Fitting a minibinder to an archaeal KH domain protein

The starting design is a helical, 93-residue minibinder that rests its first, second and fifth helices against its target, an archaeal K Homology domain-containing protein. All structures and binding effects here are computed, not measured.

Target: MLPICDICAKTGVLCGACETKLDKGELTPLDVELSGILYNLGSGEIGFEKAIDTGDNVIIITQKEAVGKVIGKGGKNLKTLSKKLGKKVQVIGTGKLAELIDDFMAPTRIIGVNTVYKPDGSTIQKVRISKMEKDKLNIEVGTMQNLIHSLTGDNVEIMFE

Starting binder: NMTMNEFRKILKMLSADTRRKIKDALADIFLNRKDKKIVVEKVKILRDTMGMSDGEYQDILRTIKNEDPETILDTINYYVWSYVEKEAKILSQ

Co-folded model of the target and the binder:
């Protein structure tokens, strides 16, 4: 299932509901562009949940069962996506958070992940990293926090110690 | 070639009346794509709104007669995108 309506993805003319999601930040311009490309590749049969631009790459987050459809036979769809977006594309199934974090933090070792319970009932996931590894990160801290938030729904704070 | 986000941005720069007519006609065509009478009716609205040439209009009518609903939608969408692209050049002058 695409994050925008099939008619919106096919025509490029967004309905009021999809425009509202863009205005609220629940949908990004990247999600809209990717929806159009994937609609053309799969006629509405290829879905994803969210796309994240890390600067160097685009990460497509989808259900585990849909990863193969986004990639396509022999990586055909992935090649088309990379060409149209002008960036390398990764496809991640939901539930691969730990692997994704390790890929972006390599060669950085995570010291630990701690959950902090706030009085309002919300939580913060504190990701602890050696301060000697700060300059070796593959992506900006803010981008990594946004990526983890997008994948887990949790607020994440990266800490160097 | 124009990205979807470029298309959407330019479409918003057209008059509100033009944008609304295109949006409503495309929605009606998509929802009623198996009813060729309704599709022709809505294509006439697009023709008048966008100032289609007779050649463009006849091409769409030929496609409606001879092709499946998905091909019909693709053809109509092609002409809408072409119109918006032409309008972008005018707006940039």
């Amino acid at each position: 299932m695409l994050p925008i309506c099939d008619i919106c993805a096919k025509t490029g003319v967004l309905c009021g509901a999809c425009e509202t999601k863009l205005d609220k930040g629940e949908l990004t311009p990247l999600d809209v562009e990717l929806s159009g490309i994937l609609y053309n590749l799969g006629s509405g049969e290829i879905g994803f949940e969210k796309a994240i631009d890390t600067g160097d790459n685009v990460i497509i987050i989808t259900q585990k069962e849909a990863v193969g459809k986004v990639i396509g036979k022999g990586g055909k769809n992935l090649k088309t996506l990379s060409k149209k977006l002008g960036k390398k594309v990764q496809v991640i199934g939901t539930g691969k958070l730990a692997e994704l974090i390790d890929d972006f933090m390599a060669p950085t070792r995570i010291i630990g992940v701690n959950t902090v319970y706030k009085p309002d009932g919300s939580t913060i996931q504190k990701v602890r990293i050696s301060k000697m590894e700060k300059d070796k990160l593959n992506i900006e801290v803010g981008t990594m926090q946004n990526l983890i938030h997008s994948l887990t729904g949790d607020n994440v704070e990266i800490m160097f110690e | 070639n124009m990205t979807m986000n470029e298309f959407r941005k330019i479409l918003k720069m057209l008059s509100a009346d033009t944008r609304r007519k295109i949006k409503d006609a495309l929605a009606d065509i998509f929802l009623n794509r198996k009813d060729k009478k309704i599709v022709v009716e809505k294509v006439k609205i697009l023709r008048d709104t966008m100032g289609m040439s007779d050649g463009e209009y006849q091409d769409i009518l030929r496609t409606i007669k001879n092709e499946d609903p998905e091909t019909i939608l693709d053809t109509i969408n092609y002409y809408v995108w072409s119109y918006v692209e032409k309008e972008a050049k005018i707006l940039s002058q």

Helix 1 lies across the target's G12 to C15 loop and reaches the helices nearby. Helix 2 meets target D6, I7, T11 and V13, while helix 5 makes polar contacts with K10 and T11. Each variant mutates the baseline, the best binder so far.

Binder L11, in helix 1, packs against target V13. Is L11Y expected to enhance or reduce affinity?

Result: Expected to enhance it, and L11Y joins the baseline. Tyrosine keeps the contact, and binder L26 now reaches V13 too, though M4 loses target A9. A broad ring may cover the valine better.

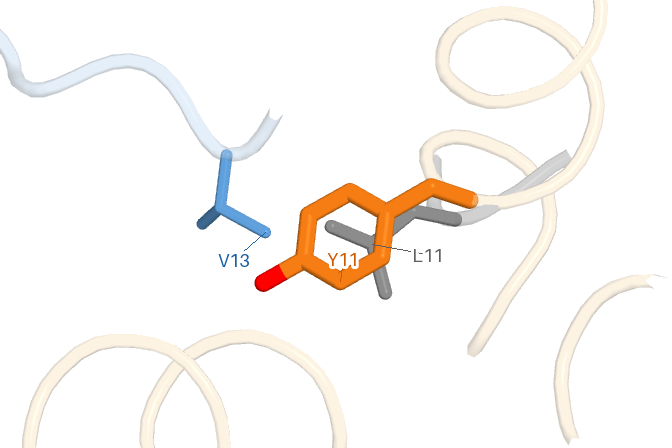
L11Y beside target V13, with the old side chain gray, the new one orange and target residues blue. These views use one predicted model apiece and draw its polar contacts as dashes; the discussion ignores those that don't recur across predictions.

Binder L26, in helix 2, touches target T11 and V13. Is L26A harmful or helpful to the complex?

Result: Predicted to be very harmful. No reliable pose emerges, perhaps because alanine is too short to fill the leucine's space.

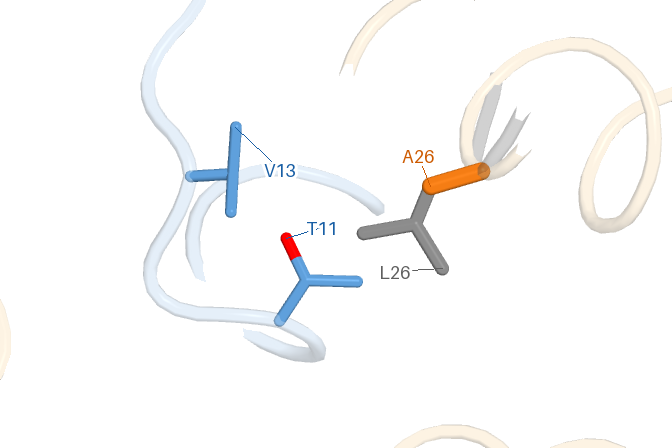
L26A overlaid on the baseline pose, with target T11 and V13.

Binder Y11 covers target V13. What would you expect Y11E to do to binding?

Result: Probably weaken it greatly. The binder cannot be placed with confidence, and a charge likely makes a poor neighbour for hydrophobic valine.

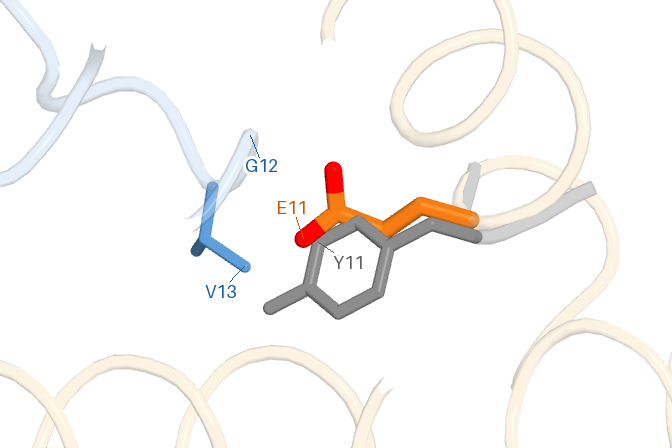
Y11E overlaid on the baseline pose, with target G12 and V13.

Binder K12 and D74 form salt bridges with target E19 and K10, respectively. Is K12Q with D74G affinity-enhancing, reducing or neutral?

Result: Predicted to be strongly reducing. Q12 hydrogen-bonds to E19, but G74 hardly reaches K10, and binder M4, N5 and F30 lose contacts. Removing both charge pairs may loosen the whole interface.

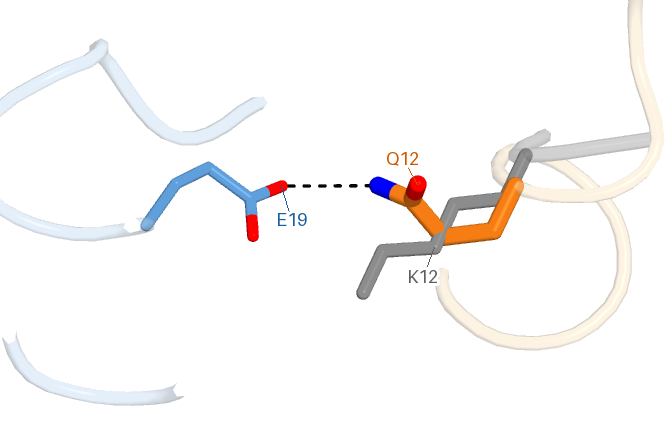
K12Q beside target E19.

Binder F30 lies against target D6 and I7, and binder E70 pairs with target K10. Would you classify F30I with E70F as enhancing, neutral or detrimental?

Result: Highly detrimental in the prediction, with no dependable pose. The lost ring, the lost charge or both could be responsible.

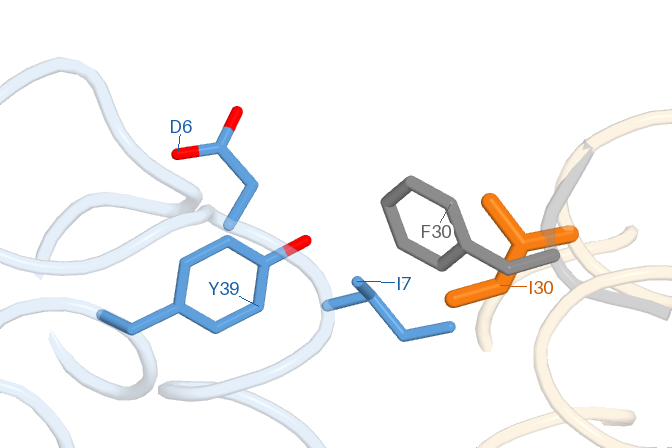
F30I overlaid on the baseline pose, with target D6, I7 and Y39.

Binder M4 nestles among target G12, V32, E33 and G36, while binder D74 pairs with K10. Should M4Q with D74E raise or lower affinity?

Result: Expected to lower it sharply, leaving the placement uncertain. Glutamine may be too polar for that niche, or glutamate too long for the bridge.

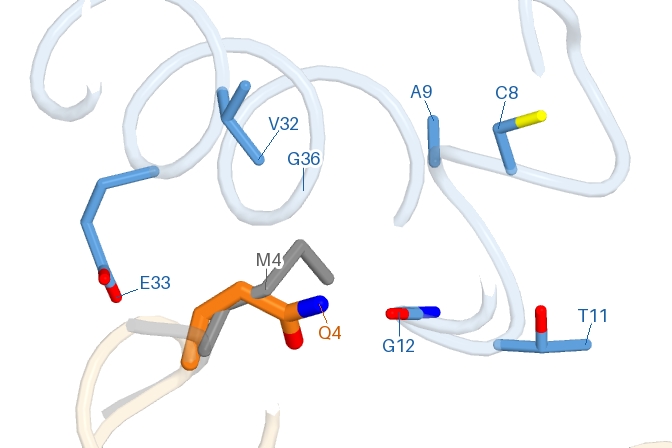
M4Q overlaid on the baseline pose, with target residues including G12, V32, E33 and G36.

Does M4N, alone in that same niche, help or harm the complex?

Result: Predicted to harm it badly. No convincing pose forms, suggesting that a short, polar side chain cannot replace methionine's flexible, hydrophobic one.

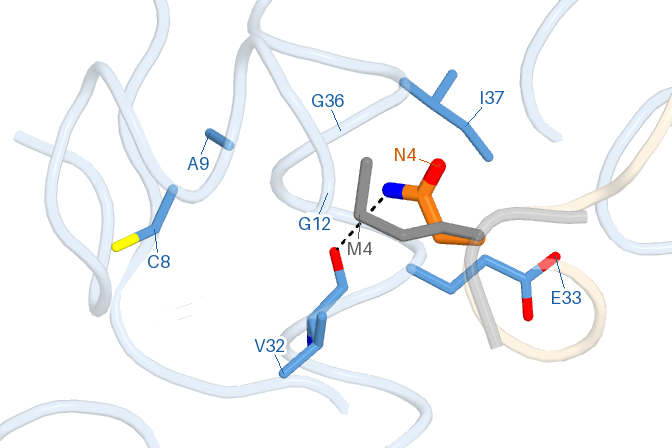
M4N among target residues including G12, V32, E33 and G36.

Binder K12 bridges to target E19, and binder E70 to target K10. What might K12S with E70P do to binding?

Result: Probably weaken it greatly. S12 has no lasting contact and P70 only grazes K10. Binder R8 gains a hydrogen bond to the target's G12 backbone, but M4 and N5 each lose one to the target. Besides the missing charges, proline may disturb helix 5.

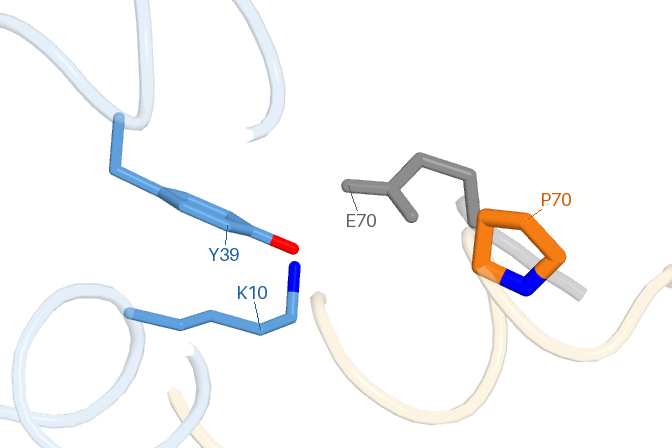
E70P near target K10 and Y39.

Binder K23 leans on target V13, and D74 pairs with target K10. Is K23R with D74W enhancing, reducing or neutral for affinity?

Result: Computed to be strongly reducing. R23 stays on V13, but W74 merely brushes K10. Binder L73 picks up K10, while F30 loses target D6. The broken salt bridge is a plausible cause, though it is not isolated.

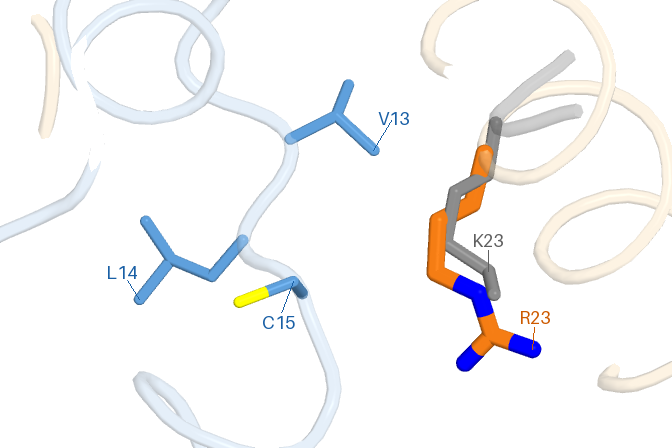
K23R beside target V13, L14 and C15.

Binder R8 touches target G12 and L14 and forms a salt bridge with E19. How would you classify R8Q: enhancing, neutral or detrimental?

Result: Predicted to be about neutral, so R8 stays. Glutamine keeps L14 and hydrogen-bonds to the G12 backbone, perhaps offsetting the lost bridge and binder M4's lost contact with G36.

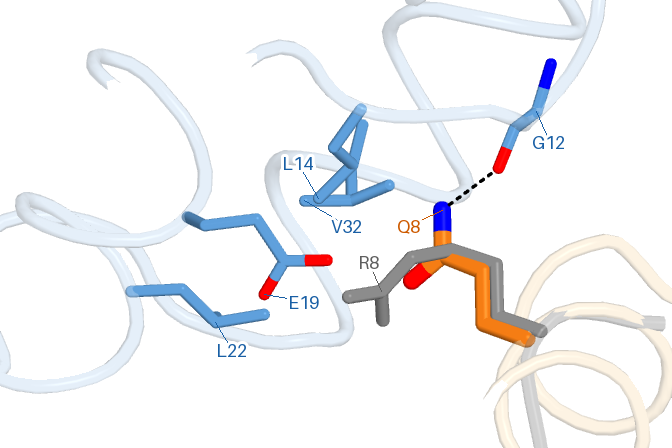
R8Q with target residues including G12, L14 and E19.

Binder I64, in helix 4, makes no consistent target contact. Is I64V expected to enhance or reduce affinity?

Result: Expected to do neither, and it is not kept. Valine also stays off the target, which probably explains the similar showing.

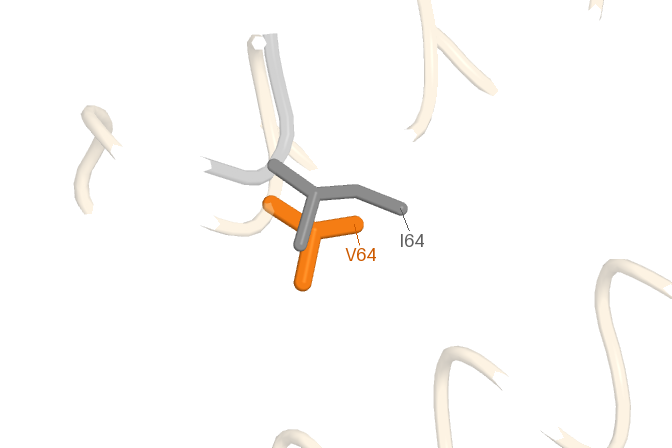
I64V, with no target residue close enough to draw.

Binder M4 fills the niche by target V32, and E70 pairs with target K10. Is M4R with E70Y harmful or helpful?

Result: Predicted to be very harmful, with no trustworthy pose. Adding charge to the niche and removing it opposite K10 could both contribute.

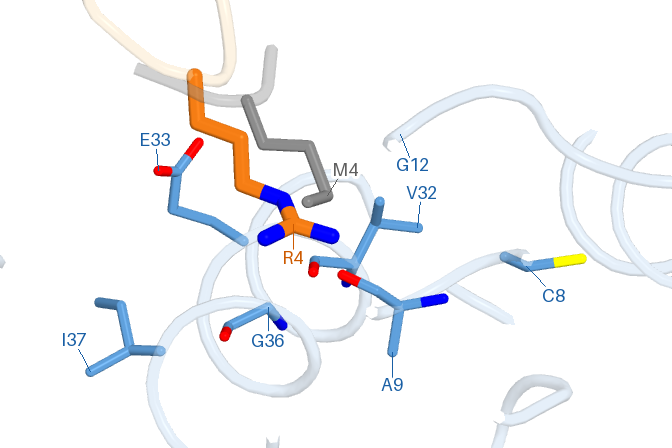
M4R overlaid on the baseline pose, with target residues including G12, V32, E33 and G36.

Binder F30 covers target D6 and I7. What, if anything, would F30H do to binding?

Result: Probably weaken it greatly. The binder finds no clear placement, suggesting that a smaller, more polar ring cannot stand in for phenylalanine.

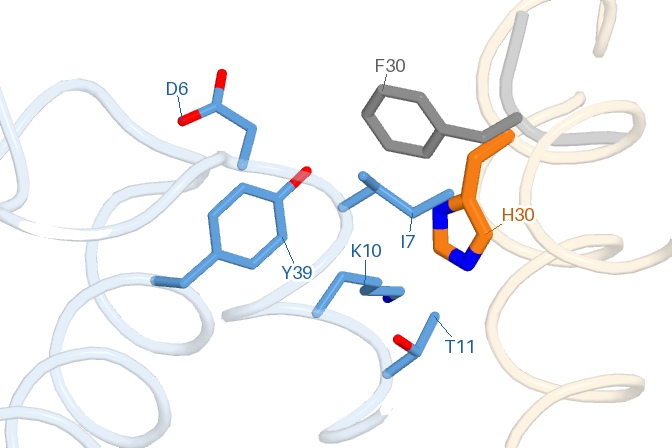
F30H overlaid on the baseline pose, with target residues including D6, I7 and K10.

Binder F7 sits over target G12 and V13, and binder Y11 also touches V13. Is F7N with Y11L affinity-enhancing, reducing or neutral?

Result: Modelled as strongly reducing. N7 loses its hold, and L11 keeps V13 while binder L26 leaves it. New contacts from binder T3, F30 and L31 do not compensate. Y11L undoes an earlier gain, and losing the F7 ring likely adds to the cost.

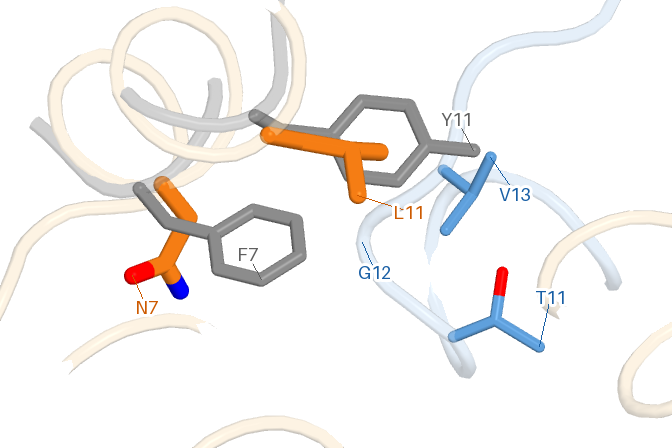
F7N and Y11L beside target T11, G12 and V13.

With binder Y11 resting on target V13, is Y11N enhancing, neutral or detrimental?

Result: Predicted to be highly detrimental. The pose shifts, N11 scarcely meets V13, and binder L26 loses it. Asparagine seems too small and polar to cover the valine.

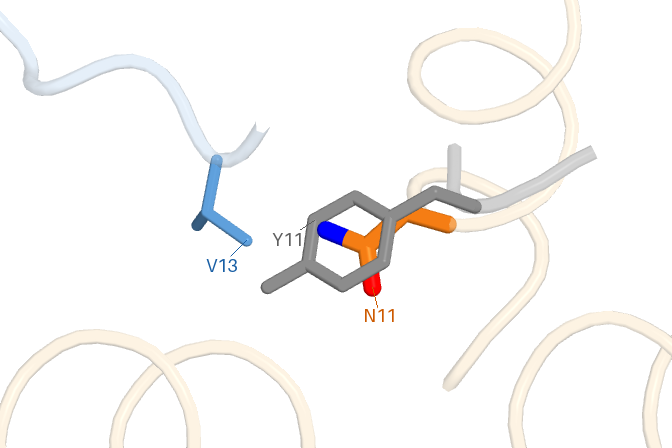
Y11N beside target V13.

Binder Y11 and K23 both contact target V13. Should Y11F with K23R enhance or reduce affinity?

Result: Expected to enhance it, and both mutations enter the baseline. Both residues keep V13, although L26 lets it go. Binder T3, M4 and F30 gain target E33, A9 and K10, respectively. The binder may seat more snugly, but neither mutation can take the credit alone.

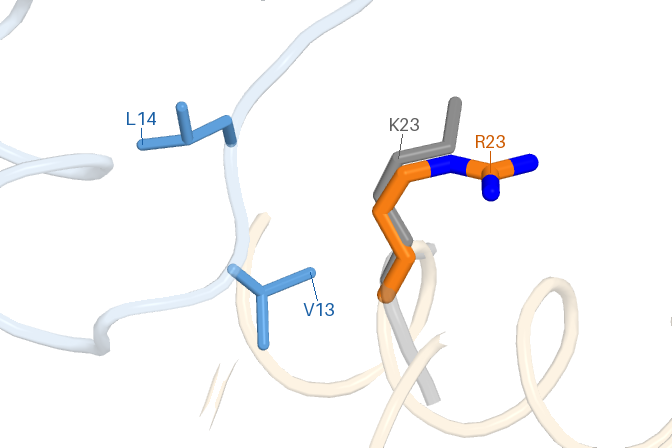
K23R beside target V13 and L14.

Binder A27, in helix 2, only just reaches target I7. Is A27Y harmful or helpful?

Result: Predicted to be helpful, and it is carried forward. Tyrosine packs against target I7, V13 and C15 and hydrogen-bonds to the backbones of the latter two. Its ring appears to fill unused space while its hydroxyl grips the loop.

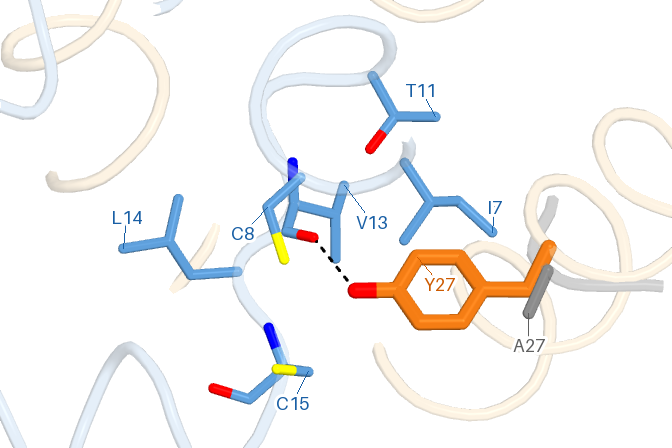
A27Y among target residues including I7, V13 and C15.

Binder M4 now touches target A9, G12, V32, E33 and G36. What would you expect M4V to do to binding?

Result: Probably weaken it. Valine retains only E33, through packing and a backbone hydrogen bond. Being hydrophobic is apparently not enough without methionine's reach.

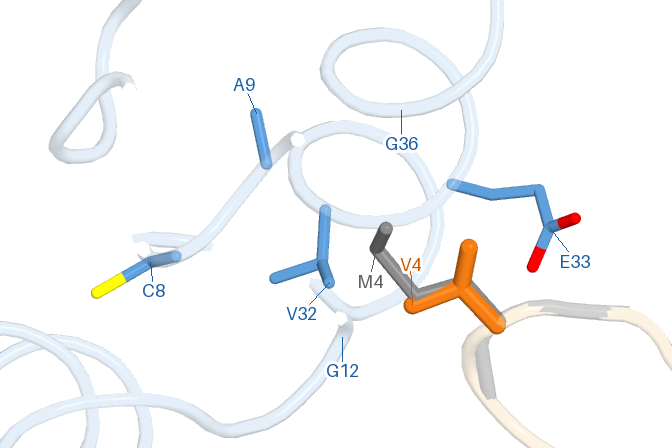
M4V among target residues including A9, G12, V32, E33 and G36.

The best design carries L11F, K23R and A27Y relative to the start. It fares far better in the predictions, and its interface is modelled with confidence.

Final binder: NMTMNEFRKIFKMLSADTRRKIRDALYDIFLNRKDKKIVVEKVKILRDTMGMSDGEYQDILRTIKNEDPETILDTINYYVWSYVEKEAKILSQ

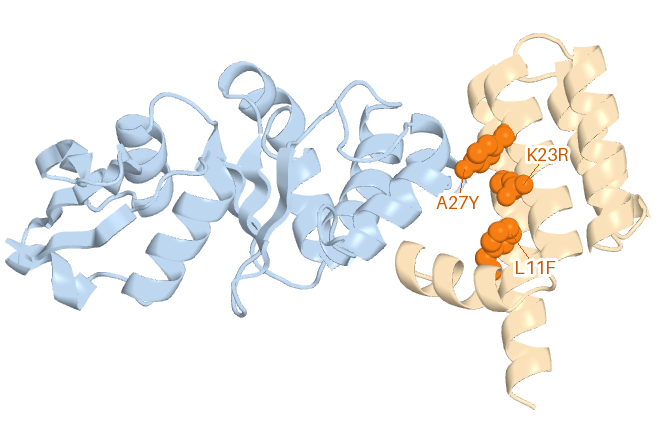
The final complex, with the target pale blue, the binder pale orange and side chains that differ from the start as orange spheres.

The predictions favor a binder that surrounds target V13 with aromatic rings: phenylalanine at 7, phenylalanine or tyrosine at 11, and tyrosine at 27, which also bonds to the loop's backbone. Arginine at 23 fits alongside F11. They also favor long, hydrophobic methionine at 4, leucine's bulk at 26 and phenylalanine at 30. Avoid shortening those three, or putting small polar or charged residues at 11.

Keep the binder's K12 opposite target E19 and its helix 5 acids near target K10, especially D74, whose bridge persists in the final model. That advice is less certain, because these positions change only in double mutations. Binder positions 8 and 64 look more forgiving, accepting glutamine and valine, respectively, with little predicted effect.